# Nanobody side chains against Thioredoxin-1

The target is Thioredoxin-1 from Rosistilla.

Target sequence: MKLRDLQTLTDSKDQFVLLEFYADWSPCRSLTPCELTAVAAAHQTPLVVEHIDVTQSPGASEAFMIDTVPSVLLYRGGTLFQRWDGPCNPLIIVQDFEQVITEWAVCEACHE

Starting nanobody, numbered sequentially along the chain: EVQLVESGGGLVQAGGSLRLSCVASGITLSNHYLAWYRQPPGNERDWVATIIGDSTYYADSVKGRFTVSRDNAKNTLYLQMNSLEPEDTATYYCWDFNGKIWGQGTLVTVSS

Predicted structure:
């Protein structure tokens, strides 16, 4: 996916967007997309997950300020809700994501 | 001024060897993710090798023939290229992943 397409995707107000920046030499290349999708479905919250290889897309790493891999960024409507930089416990990412979408669901101002 | 400057490119016969250097000024390379890329004539820039701390990673096409290394005291990244093939003909660039800066490139031509 081209960088402009990624930036358009993160501006979407219709869904949460999770960007996973990885490389083949990263120990946590895939940080639980199934669990995140299941949580999103349980909360009836649209989620798109994109995986970006930083070795093939060095411009994307610059645009999103990625200084280590893995890194995971959660966007909606152009707002960065959370980022996780470096090796991490996937259960933490799932828990944090669920907290974000729960808080978003009760926040009337966030839907504007 | 922050710069990366490559050197050591040139014309070499197939089967030969070259050592490329990338010297940084205005930025310290220690603890950075550093990489070599190459751009064959008429093609896009391709990843070649990455060094992170003491760990090295290589594209399949160069594995076993190329060695990336660095000398932090000289603020320099190296690429040792052995068993060169005509397909290795390209402009070689160094990339500082953390500093988000490219070198200007050094041309390597491998003749049959």
């Amino acid at each position: 996916m081209k960088l402009r397409d990624l930036q358009t995707l993160t501006d979407s107000k219709d869904q949460f967007v999770l960007l996973e920046f990885y490389a083949d030499w990263s120990p946590c290349r895939s940080l639980t997309p199934c669990e995140l999708t299941a949580v999103a479905a349980a909360h009836q919250t649209p989620l798109v997950v994109e995986h970006i290889d930083v070795t093939q897309s060095p411009g994307a790493s610059e645009a999103f300020m990625i200084d280590t891999v893995p890194s995971v960024l959660l966007y909606r409507g152009g707002t960065l809700f959370q980022r996780w930089d470096g090796p991490c416990n996937p259960l933490i990412i799932v828990q944090d994501f669920e907290q974000v979408i729960t808080e978003w669901a009760v926040c009337e101002a966030c839907h504007e | 001024e922050v710069q990366l400057v490559e050197s050591g490119g040139g014309l070499v016969q197939a089967g030969g060897s070259l050592r490329l250097s990338c010297v940084a000024s205005g930025i310290t390379l220690s603890n950075h993710y550093l990489a070599w890329y190459r751009q064959p004539p008429g093609n896009e820039r391709d990843w070649v090798a990455t060094i992170i701390g003491d760990s090295t990673y290589y594209a399949d096409s160069v594995k076993g023939r190329f060695t990336v290394s660095r000398d932090n005291a000289k603020n320099t990244l190296y690429l040792q290229m052995n068993s060169l093939e005509p397909e290795d003909t390209a402009t070689y660039y160094c990339w500082d992943f953390n500093g988000k800066i490219w070198g200007q490139g050094t041309l390597v031509t491998v003749s049959s």

All structures and binding effects described here come from computation, and none has been measured.

## The CDR1 and CDR2 loops

What does Y33->M + I52->T, in CDR1 and CDR2 respectively, do to the starting nanobody?

Result: The modelled interface deteriorates. Binder Y33 and I52 both lie against the target's W25, whose broad indole ring offers a surface for nonpolar packing. The mutant cannot be placed reliably, so its contacts are unknown, and neither swap can be singled out. The start remains the running best.

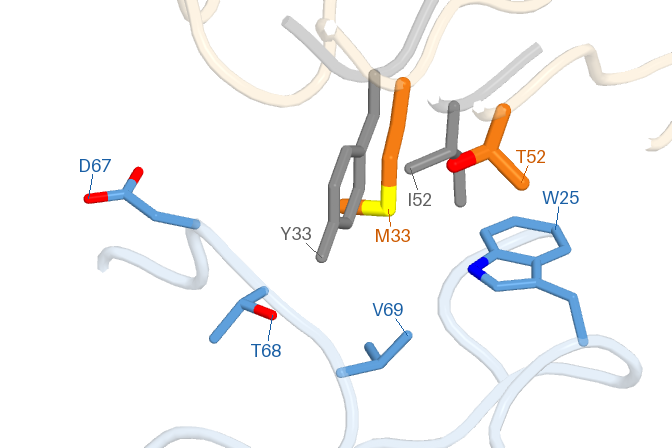
Y33->M + I52->T with target W25, D67, T68 and V69; in close-ups, old side chains are gray, new ones orange and target residues blue. Each close-up shows one of several predicted models, with close polar atoms joined by dashes; the text goes by what most predictions agree on, which may be fewer bonds.

How does Y33->F + Y57->F, in the same loops, compare with the start?

Result: The modelled interface deteriorates sharply, and the pose becomes uncertain. Both binder tyrosines rest on target W25. Phenylalanine keeps each ring and removes only its hydroxyl, yet neither hydroxyl has an evident hydrogen bond to the target, so the contacts do not explain the loss.

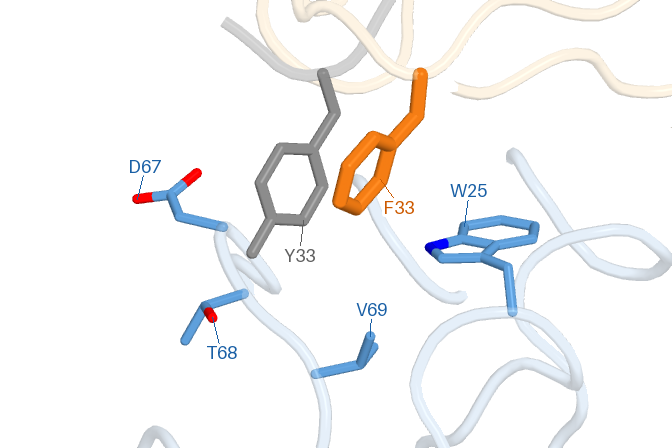
Y33->F with target W25, D67, T68 and V69.

What follows from Y57->H in CDR2 + N98->R in CDR3?

Result: A large deterioration of the modelled interface follows, with no dependable pose. Histidine offers target W25 a smaller, more polar ring, while arginine replaces an asparagine that hydrogen-bonds to the backbone of target D67. Either change could be responsible.

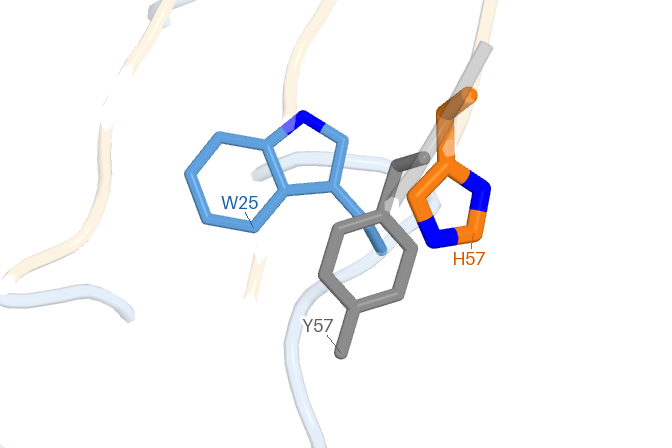
Y57->H beside target W25.

What happens with I52->T alone?

Result: The modelled interface improves, and this mutant becomes the running best. Binder T52 touches target W25 just as isoleucine did. Threonine keeps the branched shape but is smaller and more polar, which may suit a partly exposed spot beside the ring. The comparison also suggests that Y33->M is the costly part of the first mutant, in that setting.

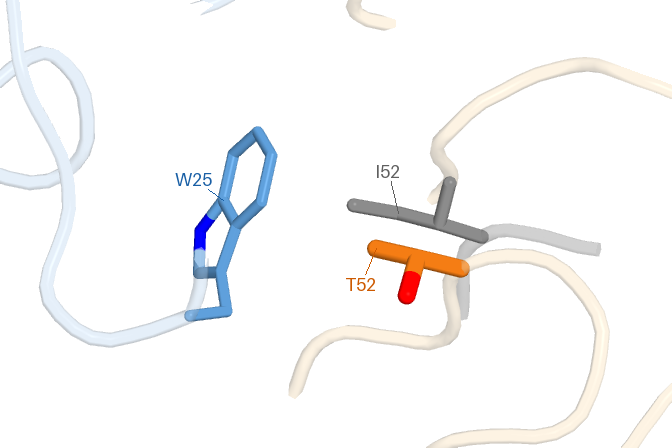
I52->T beside target W25.

## CDR3 and its partner loops

With T52 carried forward, how does F97->Y in CDR3 fare?

Result: The modelled interface deteriorates greatly. Binder F97 nestles among target V54, S61, I66 and D67, and with tyrosine no convincing pose emerges. A buried hydroxyl needs both room and a hydrogen-bond partner, and this arrangement of the loops may not supply them.

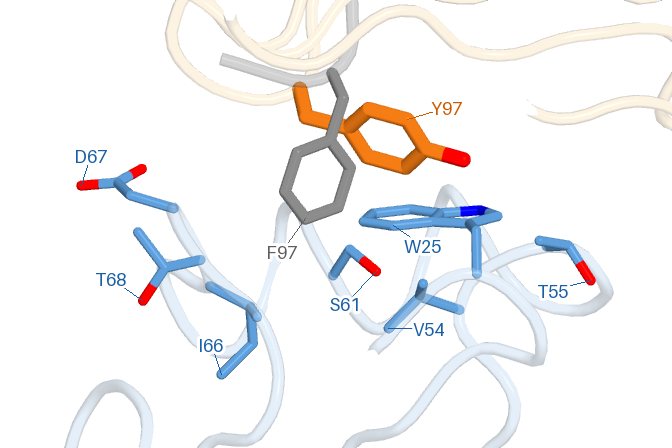
F97->Y with target W25, V54, T55, S61, I66, D67 and T68.

What is the effect of Y33->I + F97->G + N98->T?

Result: This mutant's modelled interface deteriorates severely, leaving its placement unresolved. The swaps remove a ring from target W25, strip away the side chain between target V54 and I66, and alter the residue bonded to the target D67 backbone. Glycine also loosens a loop. Any of these could contribute.

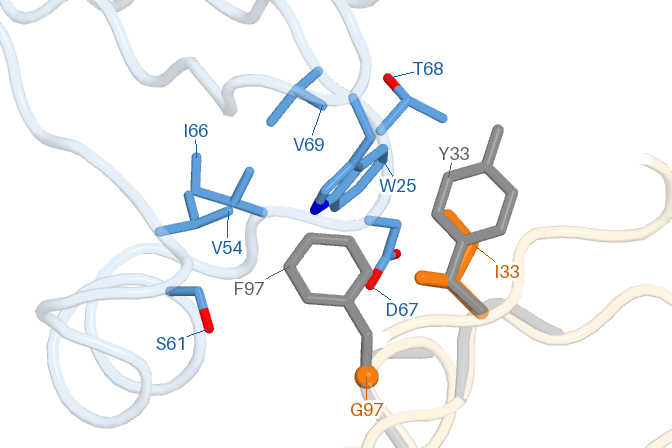
F97->G and Y33->I, overlaid on the earlier design's pose, with target W25, V54, S61, I66, D67, T68 and V69.

How does the running best respond to Y57->F + N98->R?

Result: Its modelled interface deteriorates markedly, and the pose is no longer trustworthy. Binder position 57 keeps a ring that could cover target W25, while position 98 loses the asparagine that bonds to target D67. Each swap has so far appeared only in combination, so their effects remain entangled.

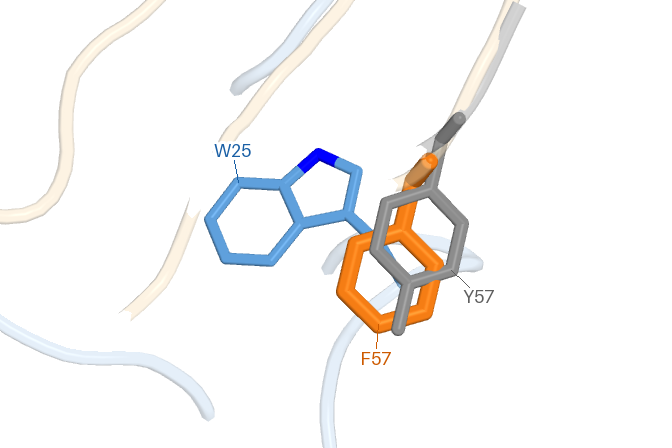
Y57->F beside target W25.

And what does N98->R do by itself?

Result: The modelled interface again deteriorates sharply, with no reliable pose. Arginine might seem a natural partner for target D67, but the asparagine it replaces bonds to that residue's backbone. Binder K100 also already forms a salt bridge with D67, so another long cation may have little to gain here.

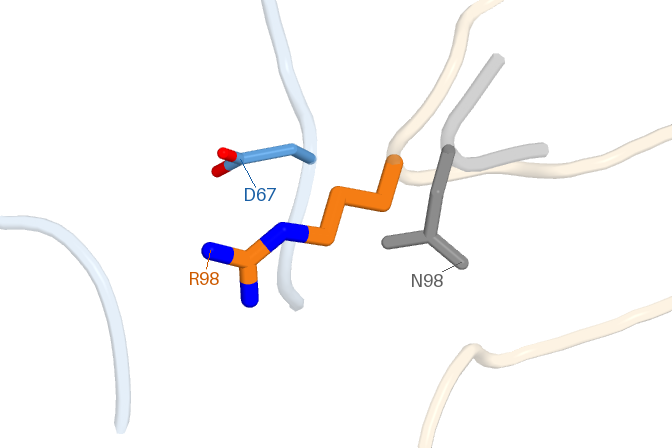
N98->R beside target D67.

## The aromatic positions and their neighbours

What comes of Y33->K in CDR1?

Result: The modelled interface deteriorates heavily, and the mutant has no well-defined placement. Binder Y33 lies against target W25. Lysine replaces its ring with a flexible chain ending in a charge, which may be costly to bury at this spot.

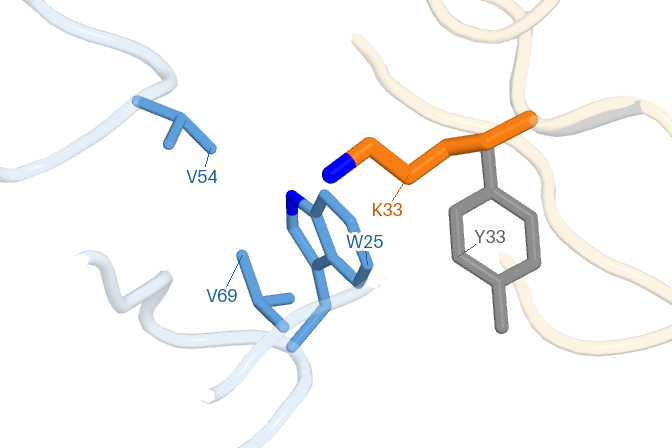
Y33->K, overlaid on the earlier design's pose, with target W25, V54 and V69.

How does Y57->L + K100->S, in CDR2 and CDR3, turn out?

Result: There is a large deterioration in the modelled interface, and the pose is uncertain. Binder K100 lies along target S61 and E62, hydrogen-bonds to the I66 backbone and pairs with D67. Serine has neither its reach nor its charge. Leucine also removes a ring from target W25, so the cause cannot be assigned.

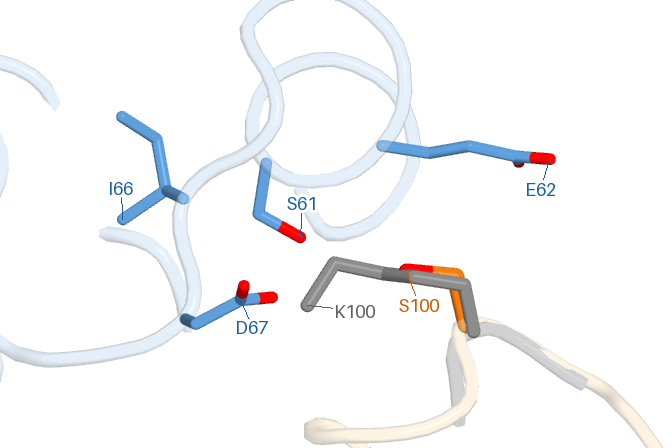
K100->S, overlaid on the earlier design's pose, with target S61, E62, I66 and D67.

What does T52->A + Y57->D + F97->W bring?

Result: The modelled interface deteriorates steeply, and no pose stands out. Alanine trims one contact with target W25, and aspartate puts a negative charge in place of another. Tryptophan may be too bulky for the space between target V54 and D67. None of these possibilities is tested separately.

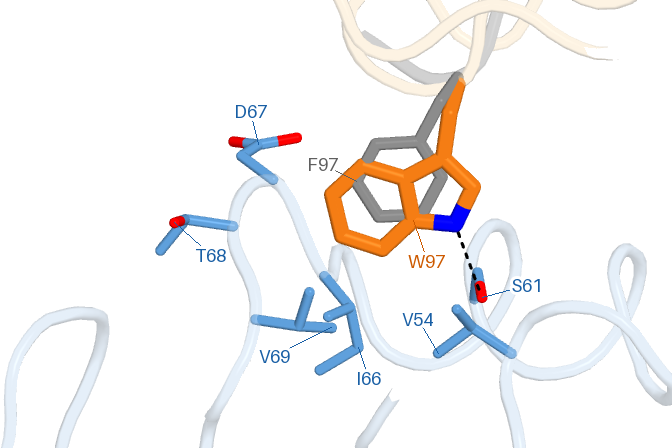
F97->W with target V54, S61, I66, D67, T68 and V69.

What happens when both swaps fall in CDR3, as in F97->L + K100->N?

Result: The modelled interface deteriorates by a wide margin, without a credible pose. Leucine stays hydrophobic but lacks the flat ring that meets target V54, S61, I66 and D67. Asparagine can donate hydrogen bonds but cannot reproduce lysine's salt bridge with target D67. Either loss, or both, may matter.

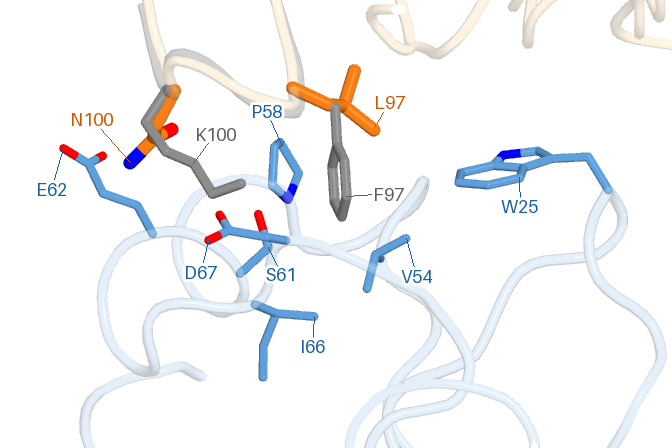
F97->L + K100->N, overlaid on the earlier design's pose, with target W25, V54, P58, S61, E62, I66 and D67.

And when both fall in CDR2, as in T52->H + Y57->R?

Result: Here too the modelled interface deteriorates greatly and the placement is unclear. Both binder positions touch target W25. Arginine can stack on tryptophan in principle, but a long charged chain together with a bulkier residue at 52 may crowd this patch.

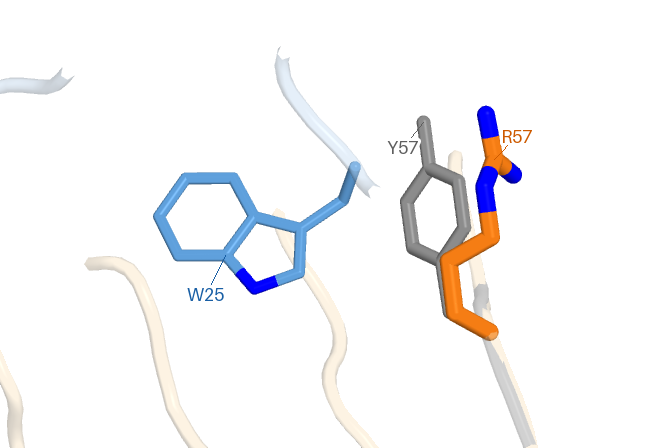
Y57->R, overlaid on the earlier design's pose, beside target W25.

What is the outcome of Y57->V alone?

Result: The modelled interface deteriorates severely, with no dependable pose. Valine is short and branches close to the backbone, so it probably cannot cover target W25 as tyrosine does. Hydrophobicity alone appears insufficient at binder position 57.

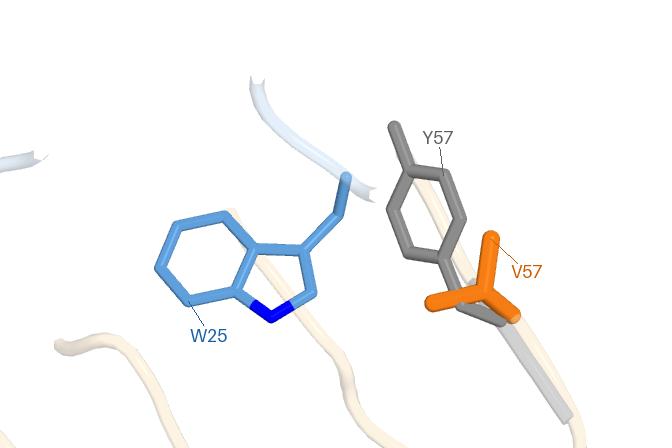
Y57->V, overlaid on the earlier design's pose, beside target W25.

## Across the binding face

How does Y33->M + Y57->H + K100->R, one swap in each CDR, perform?

Result: The modelled interface improves, making this mutant the running best. Binder M33 meets target D67 and T68, where tyrosine met W25, and H57 keeps a ring on W25. Binder R100 lies against target E62 and M65, giving up lysine's contact with S61, its bond to the I66 backbone and its salt bridge with D67.

Unchanged residues shift too. Binder W47 gains target W25 as T52 largely loses it, and binder W95 moves from target P58 to E62. Binder F97 leaves target I66, and binder N98 now rests against target D67. This suggests that the face has settled into a somewhat different fit, which could explain why M33 and H57 are accepted here after appearing in poorer mutants. No single swap can take the credit.

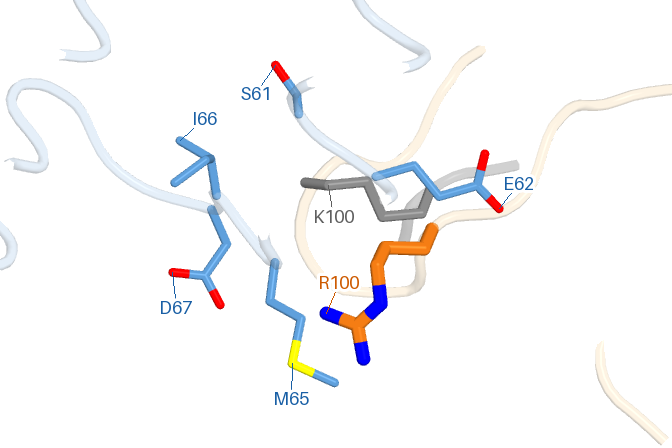
K100->R with target S61, E62, M65, I66 and D67.

On this background, what does F97->Y + N98->R do?

Result: The modelled interface improves, and both swaps join the running best. Binder Y97 keeps the contacts with target V54, S61 and D67 and adds a hydrogen bond to the V54 backbone. Binder R98 stays against target D67 and forms a salt bridge with it.

Each swap was very damaging alone on the earlier background. Plausibly, the shifted fit now offers the hydroxyl a partner, and the loss of K100 frees target D67 for R98. The two swaps may also depend on each other.

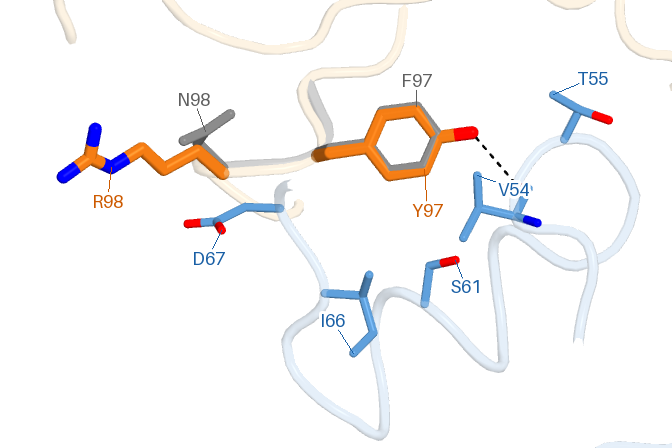
F97->Y + N98->R with target V54, T55, S61, I66 and D67.

What follows from T52->S + Y97->L + R98->W?

Result: The modelled interface deteriorates sharply, and the pose becomes unreliable. Leucine cannot make tyrosine's bond to the target V54 backbone, and tryptophan cannot form a salt bridge with target D67. Binder T52 only grazes target W25, so the CDR3 swaps are the likelier causes, though this is not isolated.

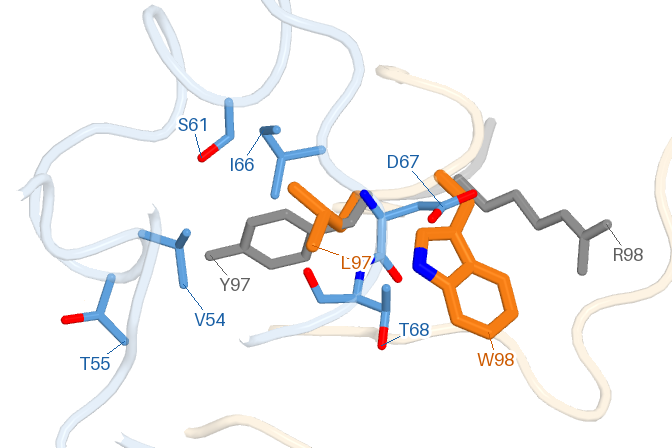
Y97->L and R98->W, overlaid on the earlier design's pose, with target V54, T55, S61, I66, D67 and T68.

How does T52->L + H57->N + W95->F, spanning CDR2 and CDR3, compare?

Result: The modelled interface deteriorates greatly. Binder L52 only brushes target T68, while N57 still touches target W25. The smaller F95 loses tryptophan's contact with target E62 and scarcely reaches P58, and framework Y37 of the binder no longer packs against target T55. Thinner packing may explain the decline, but the swaps cannot be separated.

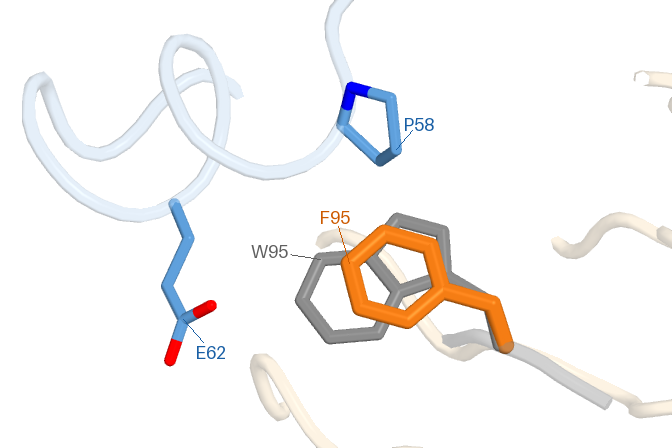
W95->F with target P58 and E62.

What does L29->I + N31->G in CDR1 change?

Result: The modelled interface is essentially unchanged, and the running best stays as it is. Neither binder position makes a lasting contact with the target before or after the swaps, which probably explains the indifference.

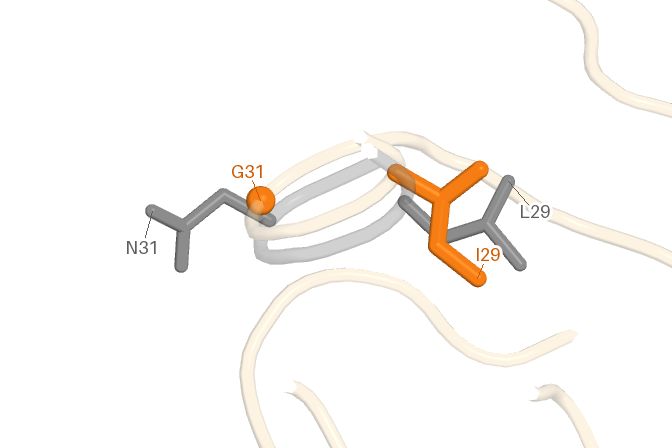
L29->I + N31->G, with no target residue near enough to be drawn.

## What the target asks of a binder

The best design overall carries Y33->M + I52->T + Y57->H + F97->Y + N98->R + K100->R. Its modelled interface is greatly improved over the start and is predicted with confidence.

Final sequence: EVQLVESGGGLVQAGGSLRLSCVASGITLSNHMLAWYRQPPGNERDWVATITGDSTHYADSVKGRFTVSRDNAKNTLYLQMNSLEPEDTATYYCWDYRGRIWGQGTLVTVSS

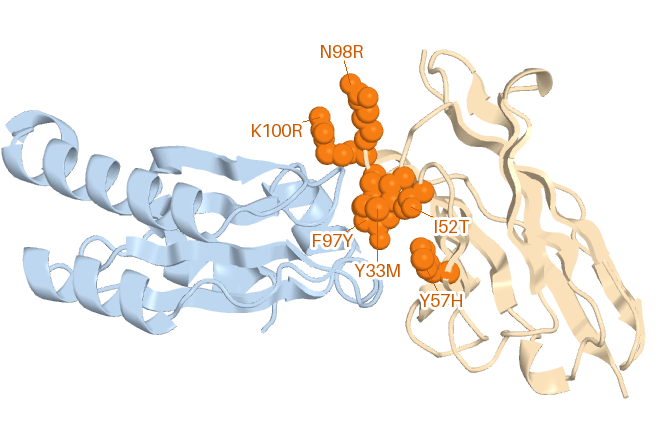
The whole final complex, with the target pale blue, the binder pale orange and side chains that differ from the start as orange spheres.

The predictions favor covering target W25 with binder W47, T50 and a ring at 57, either tyrosine or, in the final setting, histidine. Nearby, they favor a small threonine at 52 and a flexible, uncharged M33, which finally rests on target T68 and V69.

In CDR3, they favor an aromatic ring at 97 among target V54, S61 and D67, with a hydroxyl when it can bond to the V54 backbone. They also favor a long cation paired with target D67, supplied first by binder K100 and finally by R98, while R100 lies against target E62 and M65.

The favored designs keep binder W95, which ends up against target E62. Binder framework residues complete the face: Y37 bonds to the target T55 backbone and touches T55 and P58, W47 also meets T55, and W102 rests on P58. These framework positions are never varied, so their importance is inferred from contacts alone.

The predictions argue against lysine at 33 and valine at 57. Less firmly, since the swaps come in groups, they disfavor charges at 57, nonaromatic residues at 97 and short side chains at 100. Above all, they favor Y97 and R98 as a pair alongside M33, H57 and R100, so neither should be transferred alone on the expectation of tighter binding.